# An antibody Fv against the C-terminal face of a plant replication protein A subunit

The binder covers a largely hydrophobic surface where the target's C-terminal helices and tail meet neighbouring strand and loop residues. The target is replication protein A 14 kDa subunit B-like, from Mesangiospermae. Every structure and binding effect described here is computed, not measured.

Target: MDTSSPSVFVNAELLRVHIGKKVRAVVHVIQSDGEITTGKSTDEHQLIVKGLPHVSLMSYVEVIGIAESDQSIRAETWTNFGNTFDTQSYNQVCQLANGEFKGLFL

Starting Fv: VH: EVQLVQSGAEVKKPGSSVKVSCKASGYTSPIFLTHWVRQAPGQGLEWIGEILSFVGRINYNQKFKDRATLTVDKSTSTAYMELSSLRSEDTAVYYCARLDLLGDESSFEFIWGQGTLVTVSS VL: DIQMTQSPSSVSASVGDRVTITCKASQGIDNGLAWYQQKPGKSPKLLIYAANNLQSGVPSRFSDSGSGTDFTLTISSLQPEDFATYFCQQYYIPPLTFGGGTKVEIK

Here is the predicted structure of the unmutated complex.
């Protein structure tokens, strides 16, 4: 486990302030071709994930990677949560992780 | 009203392991961040690590990474801290502390358990 | 790791006195600082978070000033129930670290 480079919890709206940083996000997969995955972030905005292998459509996948743009992440590691996921709770964590309590969620 | 109740005091021999439980009673939110902290007799507080319940994210203090294991049982709202290869210097009161996310950005509840004395003696 | 240096290690004071406790971080921690009160045999109790936000139920005689590296907890008029040990804690970046504590005792 790499403890020298913590990932920041983000949704799509938060991605723009973390470009170049290691981030953690969940994508609800709409399209996946084995290199580019497109879907919705937990805030319902578009999220593009590069370097993620092919995953089943409608899966919720948490990716850890580098934010490349305000809409894209290059994946380093990932976890498939299947077809159900508590997106509201994840968004709450994203807000806390980018506010007064950010250190508790790094 | 939410309370954290920890398992009872334990006396252990060097080289053994201890597993401390921390159960929330009352209503709890679906996400909680549990911290584990210890306090040796007459000394200050030392952070062991944290676990975020619904995604299983765990951070350890590097000092404890090889010996500590944090787990959560969401169905019982119980967090666990296991410390292995115990030494006399591990004698301390072990606390769990939980930051409950109340779904309200302006309101957080930070609750401590009552502490669990672990005594390591030969 | 961020070291938290707390001073003084103890204070002797009377009811009604103003007590100040300082906490210095080894690097900037913005406002990621909390203060705790701990009485003998009890778990810590959160007083102040995010440097100057008073936790619900905590009397207004408790306050914090400072940011960055230098923080001060003030008890404006010491009450009998305030004799305890006080800790600062940074939560800006893991590992979370605590000050060594300040024991406030009756003069």
């Amino acid at each position: 486990m790499d403890t020298s480079s913590p990932s920041v919890f983000v949704n799509a709206e938060l991605l723009r302030v973390h470009i170049g940083k290691k981030v953690r996000a969940v994508v609800h997969v709409i399209q996946s071709d084995g290199e580019i995955t497109t879907g919705k972030s937990t805030d319902e905005h578009q999220l593009i994930v590069k370097g993620l292998p092919h995953v089943s459509l409608m899966s919720y996948v948490e990716v850890i990677g580098i934010a490349e743009s305000d809409q894209s992440i290059r994946a380093e590691t990932w976890t498939n949560f299947g077809n159900t996921f508590d997106t509201q709770s994840y968004n709450q964590v994203c807000q806390l992780a980018n506010g007064e309590f950010k250190g508790l969620f790094l | 009203e939410v309370q954290l109740v920890q398992s009872g005091a334990e006396v252990k021999k060097p080289g053994s392991s201890v597993k401390v439980s921390c159960k929330a009673s009352g209503y709890t939110s679906p996400i909680f961040l549990t911290h584990w902290v210890r306090q040796a007799p007459g000394q200050g507080l030392e952070w062991i690590g944290e676990i975020l319940s619904f995604v299983g994210r765990i951070n350890y203090n590097q000092k404890f990474k090889d010996r500590a294991t944090l787990t959560v049982d969401k169905s019982t709202s119980t967090a666990y801290m296991e410390l292995s290869s115990l030494r006399s210097e591990d004698t301390a009161v072990y606390y769990c502390a939980r930051l409950d996310l109340l779904g309200d950005e302006s309101s957080f509840e930070f609750i401590w358990g009552q502490g669990t004395l672990v005594t390591v003696s030969s | 790791d961020i070291q938290m240096t707390q001073s003084p290690s103890s204070v002797s004071a009377s009811v009604g006195d103003r007590v100040t406790i300082t906490c210095k971080a080894s690097q900037g921690i913005d406002n990621g600082l909390a203060w705790y009160q701990q009485k003998p045999g009890k778990s810590p109790k959160l007083l102040i978070y995010a440097a100057n936000n008073l936790q619900s139920g905590v009397p207004s005689r408790f306050s914090d000033s400072g940011s960055g590296t230098d923080f001060t907890l003030t008890i404006s008029s010491l009450q009998p129930e305030d004799f305890a040990t006080y800790f600062c804690q940074q939560y800006y970046i893991p590992p979370l670290t605590f000050g060594g504590g300040t024991k406030v005792e009756i003069k």

Binder residues carry H: or L: for the heavy or light chain, each numbered sequentially; target residues have no prefix. Each variant is made from, and compared with, the parent sequence, the best design so far.

## 1. H:L33V and L:A50L

H:L33 in CDR-H1 rests against L104 and F105, while L:A50 in CDR-L2 grazes E100. These mutations are predicted to leave the Fv binding far less tightly. No reliable pose emerges; valine may fall short of the hydrophobic pair, or leucine may crowd E100.

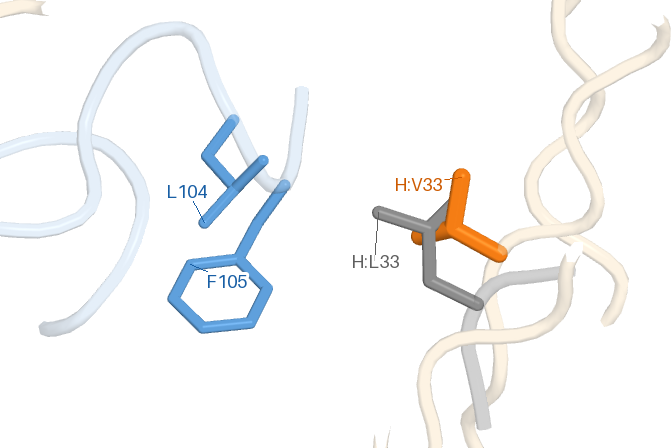
H:L33V beside L104 and F105, with the old side chain gray, the new orange and target residues blue. Here and below, any dashes link polar atoms that lie close in one sampled model; some don't hold up in repeat predictions, and the text doesn't count them.

## 2. H:G103A and L:P94S

H:G103 in CDR-H3 has no stable contact; L:P94 in CDR-L3 leans on the terminal L106. Predicted binding is sharply down against the parent sequence. The docking becomes uncertain, perhaps because serine offers L106 less nonpolar surface and loosens the loop.

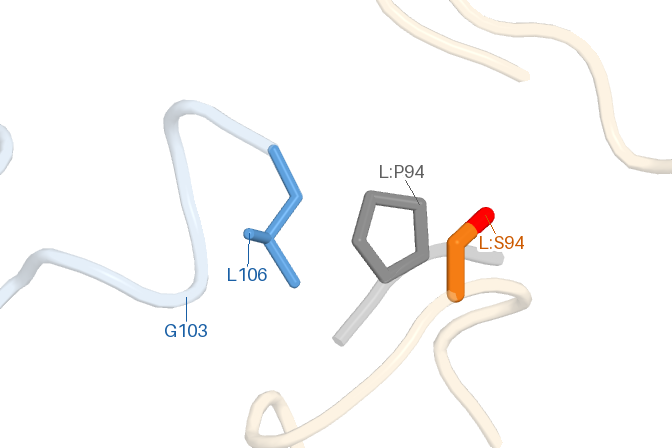
L:P94S beside target G103 and L106.

## 3. H:E50R and H:F54M

In CDR-H2, H:E50 brushes L104, and H:F54 sits among F85, S89, Y90 and V93. Relative to the parent sequence, this variant is expected to bind far worse. It has no dependable pose. Arginine may be too long beside L104, or flexible methionine may fit poorly.

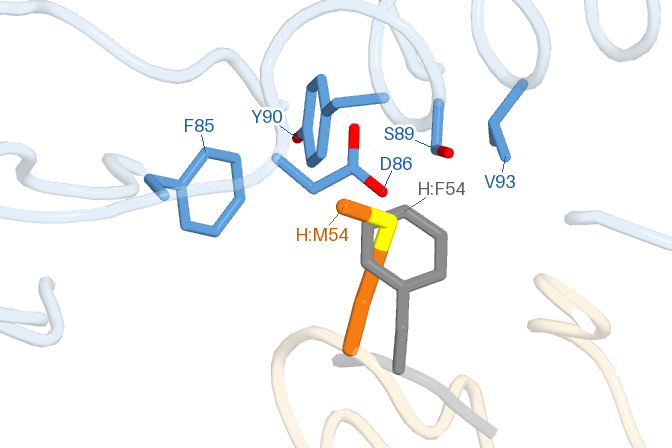
H:F54M among F85, S89, Y90 and V93.

## 4. H:E50I and H:L52Q

H:E50 skirts L104, while H:L52 in CDR-H2 lies against F9 and F105. The variant shows a large computed loss of affinity. Its placement is unresolved; polar glutamine between two aromatic rings is a plausible cause, though the mutations are not separated.

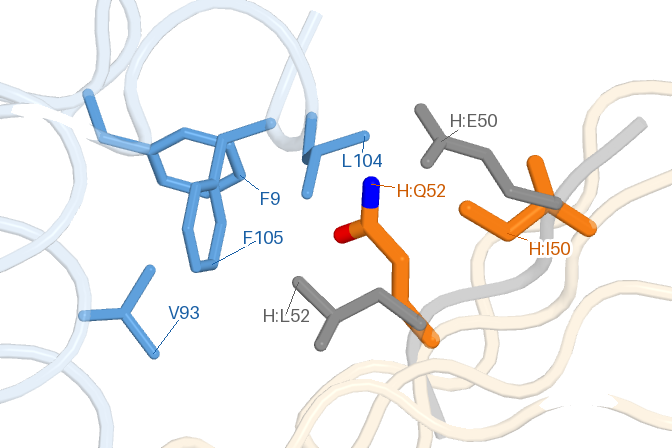
H:L52Q and H:E50I near F9, V93, L104 and F105.

## 5. H:G103V and H:F108M

In CDR-H3, H:G103 lacks a regular partner and H:F108 meets F101. The pair is predicted to leave binding about as tight. Methionine still reaches F101, suggesting that a nonaromatic hydrophobe serves in this background. Valine finds no lasting contact, and L:Y92 loses K102.

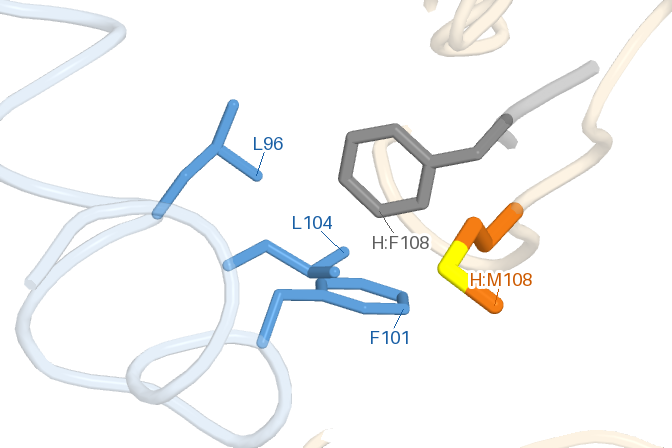
H:F108M beside L96, F101 and L104.

## 6. H:G103S and L:I93M

H:G103 is unengaged, and L:I93 in CDR-L3 only skims target G103 and L106. Modelled binding is essentially flat. Neither replacement holds the target, and L:Y92 again leaves K102, so these contacts seem peripheral.

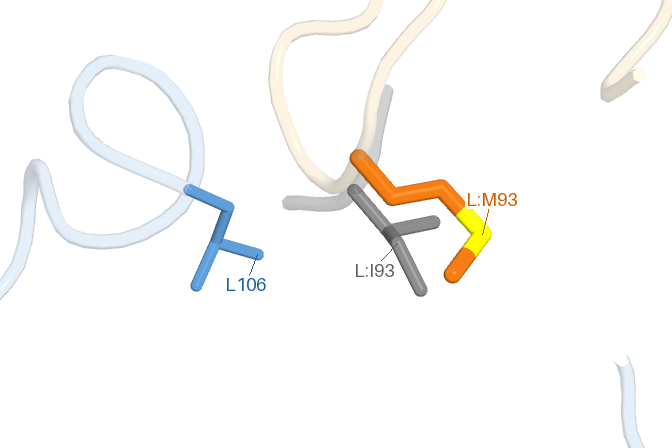
L:I93M near L106.

## 7. H:G103E and L:A50G

H:G103 has no consistent contact, and L:A50 just reaches E100. This variant is expected to bind far worse. No pose is trustworthy, and the sparse original contacts do not explain the loss.

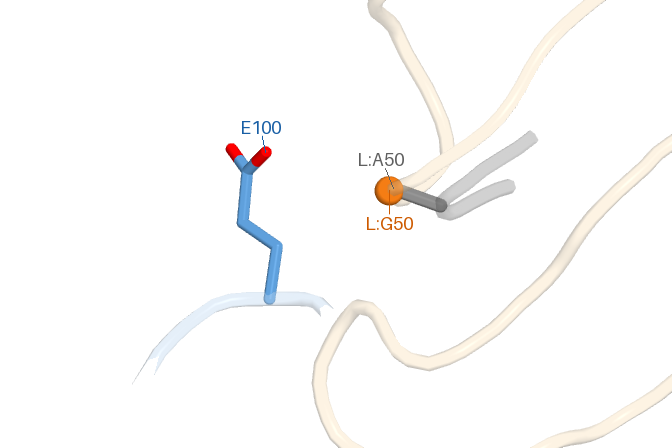
L:A50G near E100.

## 8. H:L33F and L:Y91P

H:L33 contacts L104 and F105; L:Y91 in CDR-L3 covers F101 and L104. Compared with the parent sequence, the variant shows a severe loss of predicted affinity. The complex is poorly defined. Phenylalanine may overfill its space, while proline may distort CDR-L3.

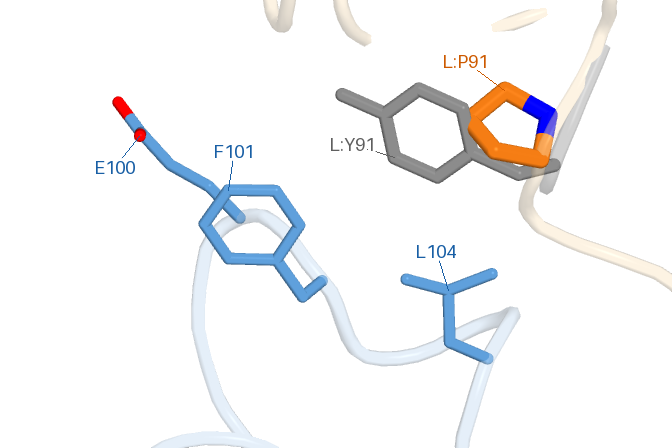
L:Y91P laid onto the parent's pose, near E100, F101 and L104.

## 9. H:L52Y and L:P94T

H:L52 touches F9 and F105, and L:P94 touches L106. The mutations are predicted to leave the Fv binding less tightly. It docks differently: tyrosine hydrogen-bonds to D33 and contacts I36, while threonine grazes D33. Tyrosine may be too bulky for the original site.

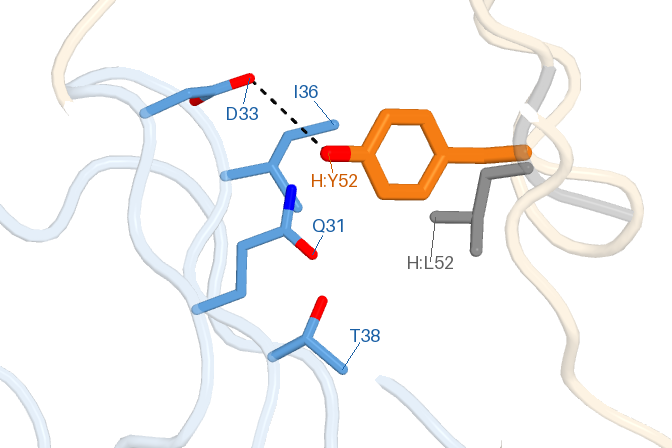
H:L52Y near D33 and I36, with the old binder laid onto the new pose.

## 10. H:F54V and H:L101F

H:F54 contacts F85, S89, Y90 and V93; H:L101 in CDR-H3 contacts L96. Computed binding is sharply up, and this variant replaces the starting design as the parent sequence.

Valine keeps Y90 and V93, while phenylalanine spans L96 and F105. Meanwhile H:L33 loses F105, and L:Y49 and L:Y91 lose target F101. The new ring may fill the hydrophobic surface better, and compact valine may sit more easily against the helix, but neither can be credited alone.

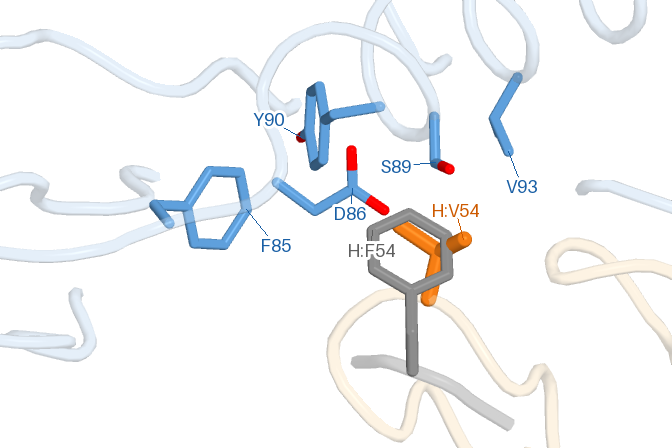
H:F54V among F85, S89, Y90 and V93.

## 11. H:I31H and H:V55P

H:I31 in CDR-H1 now lies along S89, Q92 and V93; H:V55 in CDR-H2 meets F9, E62, F81, F85 and Y90. This variant is expected to bind far worse. No convincing pose appears. Proline may bend CDR-H2 unfavourably, and histidine may suit the helix less than an aliphatic group does.

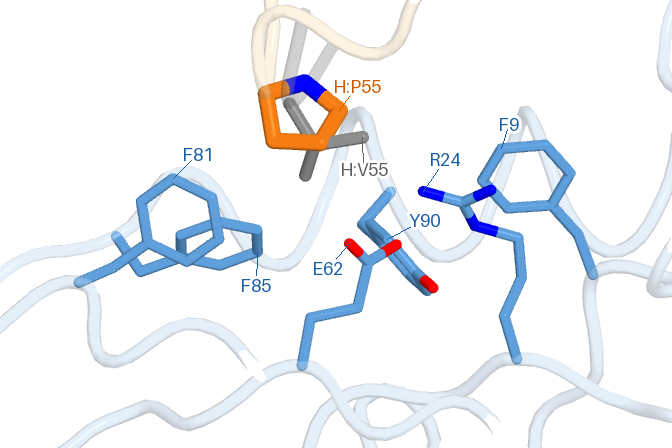
H:V55P laid onto the parent's pose, near F9, E62, F81, F85 and Y90.

## 12. H:I31K and H:E105W

H:I31 touches S89, Q92 and V93, whereas H:E105 in CDR-H3 has no stable partner. The variant shows a large loss of modelled affinity.

Both replacements hydrogen-bond to Q92, lysine keeps S89, and tryptophan lies against Q92 and L96. However, H:V54 loses V93, and H:R57 leaves F105 and has its charge near R24. The new bonds apparently cannot offset poorer packing and repulsion.

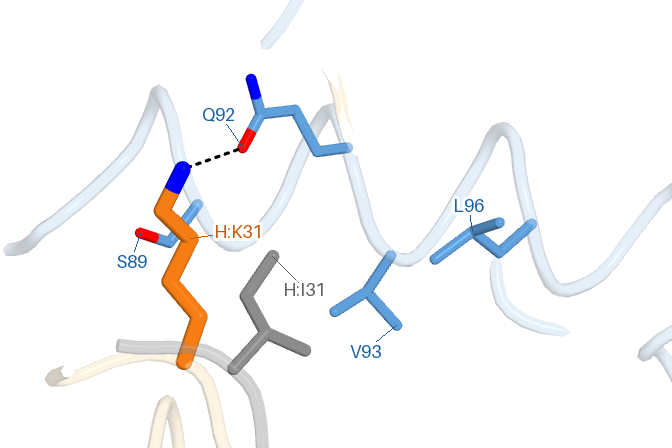
H:I31K beside S89, Q92, V93 and L96.

## 13. H:E50I and H:V55T

H:E50 lightly touches L104 and L106; H:V55 sits among F9, E62, F81, F85 and Y90. The pair is predicted to leave the Fv binding more tightly, and both mutations join the parent sequence.

Isoleucine only brushes L104, threonine keeps F81 and Y90, and H:L33 regains F105. Yet H:I31 loses V93, and H:R57 loses F105 and nears R24's charge, so contacts alone do not explain the gain. Removing a carboxylate beside leucines may lower the cost of shedding water. H:E50I also appears in variant 4, which points suspicion there toward H:L52Q.

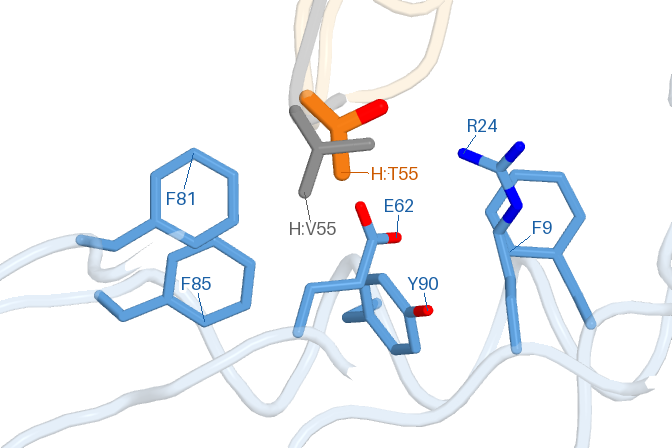
H:V55T near F9, E62, F81 and Y90.

## 14. H:I31V and H:G103A

H:I31 contacts S89 and Q92, and the H:G103 backbone now hydrogen-bonds to Q92. Predicted binding is about level, so the parent sequence stays. Valine keeps both contacts. Alanine gives up the bond, but the H:L102 backbone takes it over and H:R57 recovers F105, possibly compensating.

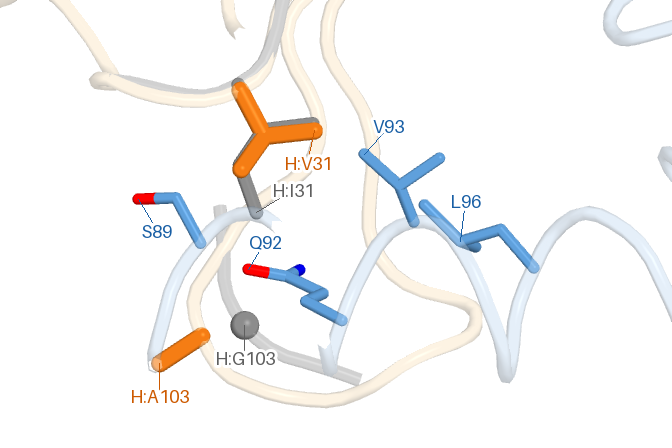
H:I31V and H:G103A near S89, Q92, V93 and L96.

## 15. H:G103A and H:F108M

H:G103 bonds to Q92, and H:F108 rests on target F101. This variant is expected to bind worse than the parent sequence. Methionine retains F101 and L:Y49 joins it, but alanine merely grazes Q92. Each mutation appears earlier in a neutral pair; the difference may be that here a Q92 bond is lost without replacement.

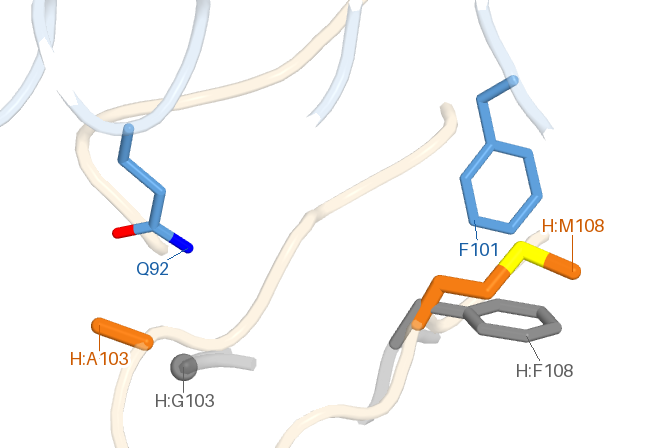
H:F108M and H:G103A near target Q92 and F101.

## What this target wants

The best design is variant 13, carrying H:E50I, H:F54V, H:V55T and H:L101F, with far better predicted binding than the start.

Final Fv: VH: EVQLVQSGAEVKKPGSSVKVSCKASGYTSPIFLTHWVRQAPGQGLEWIGIILSVTGRINYNQKFKDRATLTVDKSTSTAYMELSSLRSEDTAVYYCARLDFLGDESSFEFIWGQGTLVTVSS VL: DIQMTQSPSSVSASVGDRVTITCKASQGIDNGLAWYQQKPGKSPKLLIYAANNLQSGVPSRFSDSGSGTDFTLTISSLQPEDFATYFCQQYYIPPLTFGGGTKVEIK

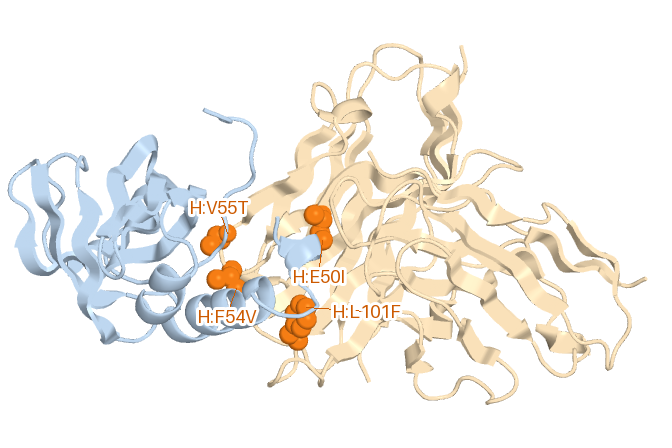
The final complex, with the target pale blue, the binder pale orange and mutated side chains as orange spheres.

The predictions favor well-fitted hydrophobic side chains, mostly from the heavy chain. Aromatic H:F101 covers target L96, F101 and F105, paired with compact H:V54 against S89, Y90 and V93. Uncharged H:I50 and small H:T55 are likewise favored together.

Around them, the favored designs keep leucines H:L33 and H:L52 by F105, an aliphatic residue at H:31, H:F108 on target F101, L:Y91 on L104 and L:P94 on L106. H:R57 and H:N59 hydrogen-bond to the L106 backbone, and the H:G103 backbone to Q92.

The predictions disfavor new prolines in contacting loops, polar replacements at H:31, H:52 or L:94, resizing H:L33, and arginine at H:50. Because every mutation comes in a pair, each single-position preference remains an inference.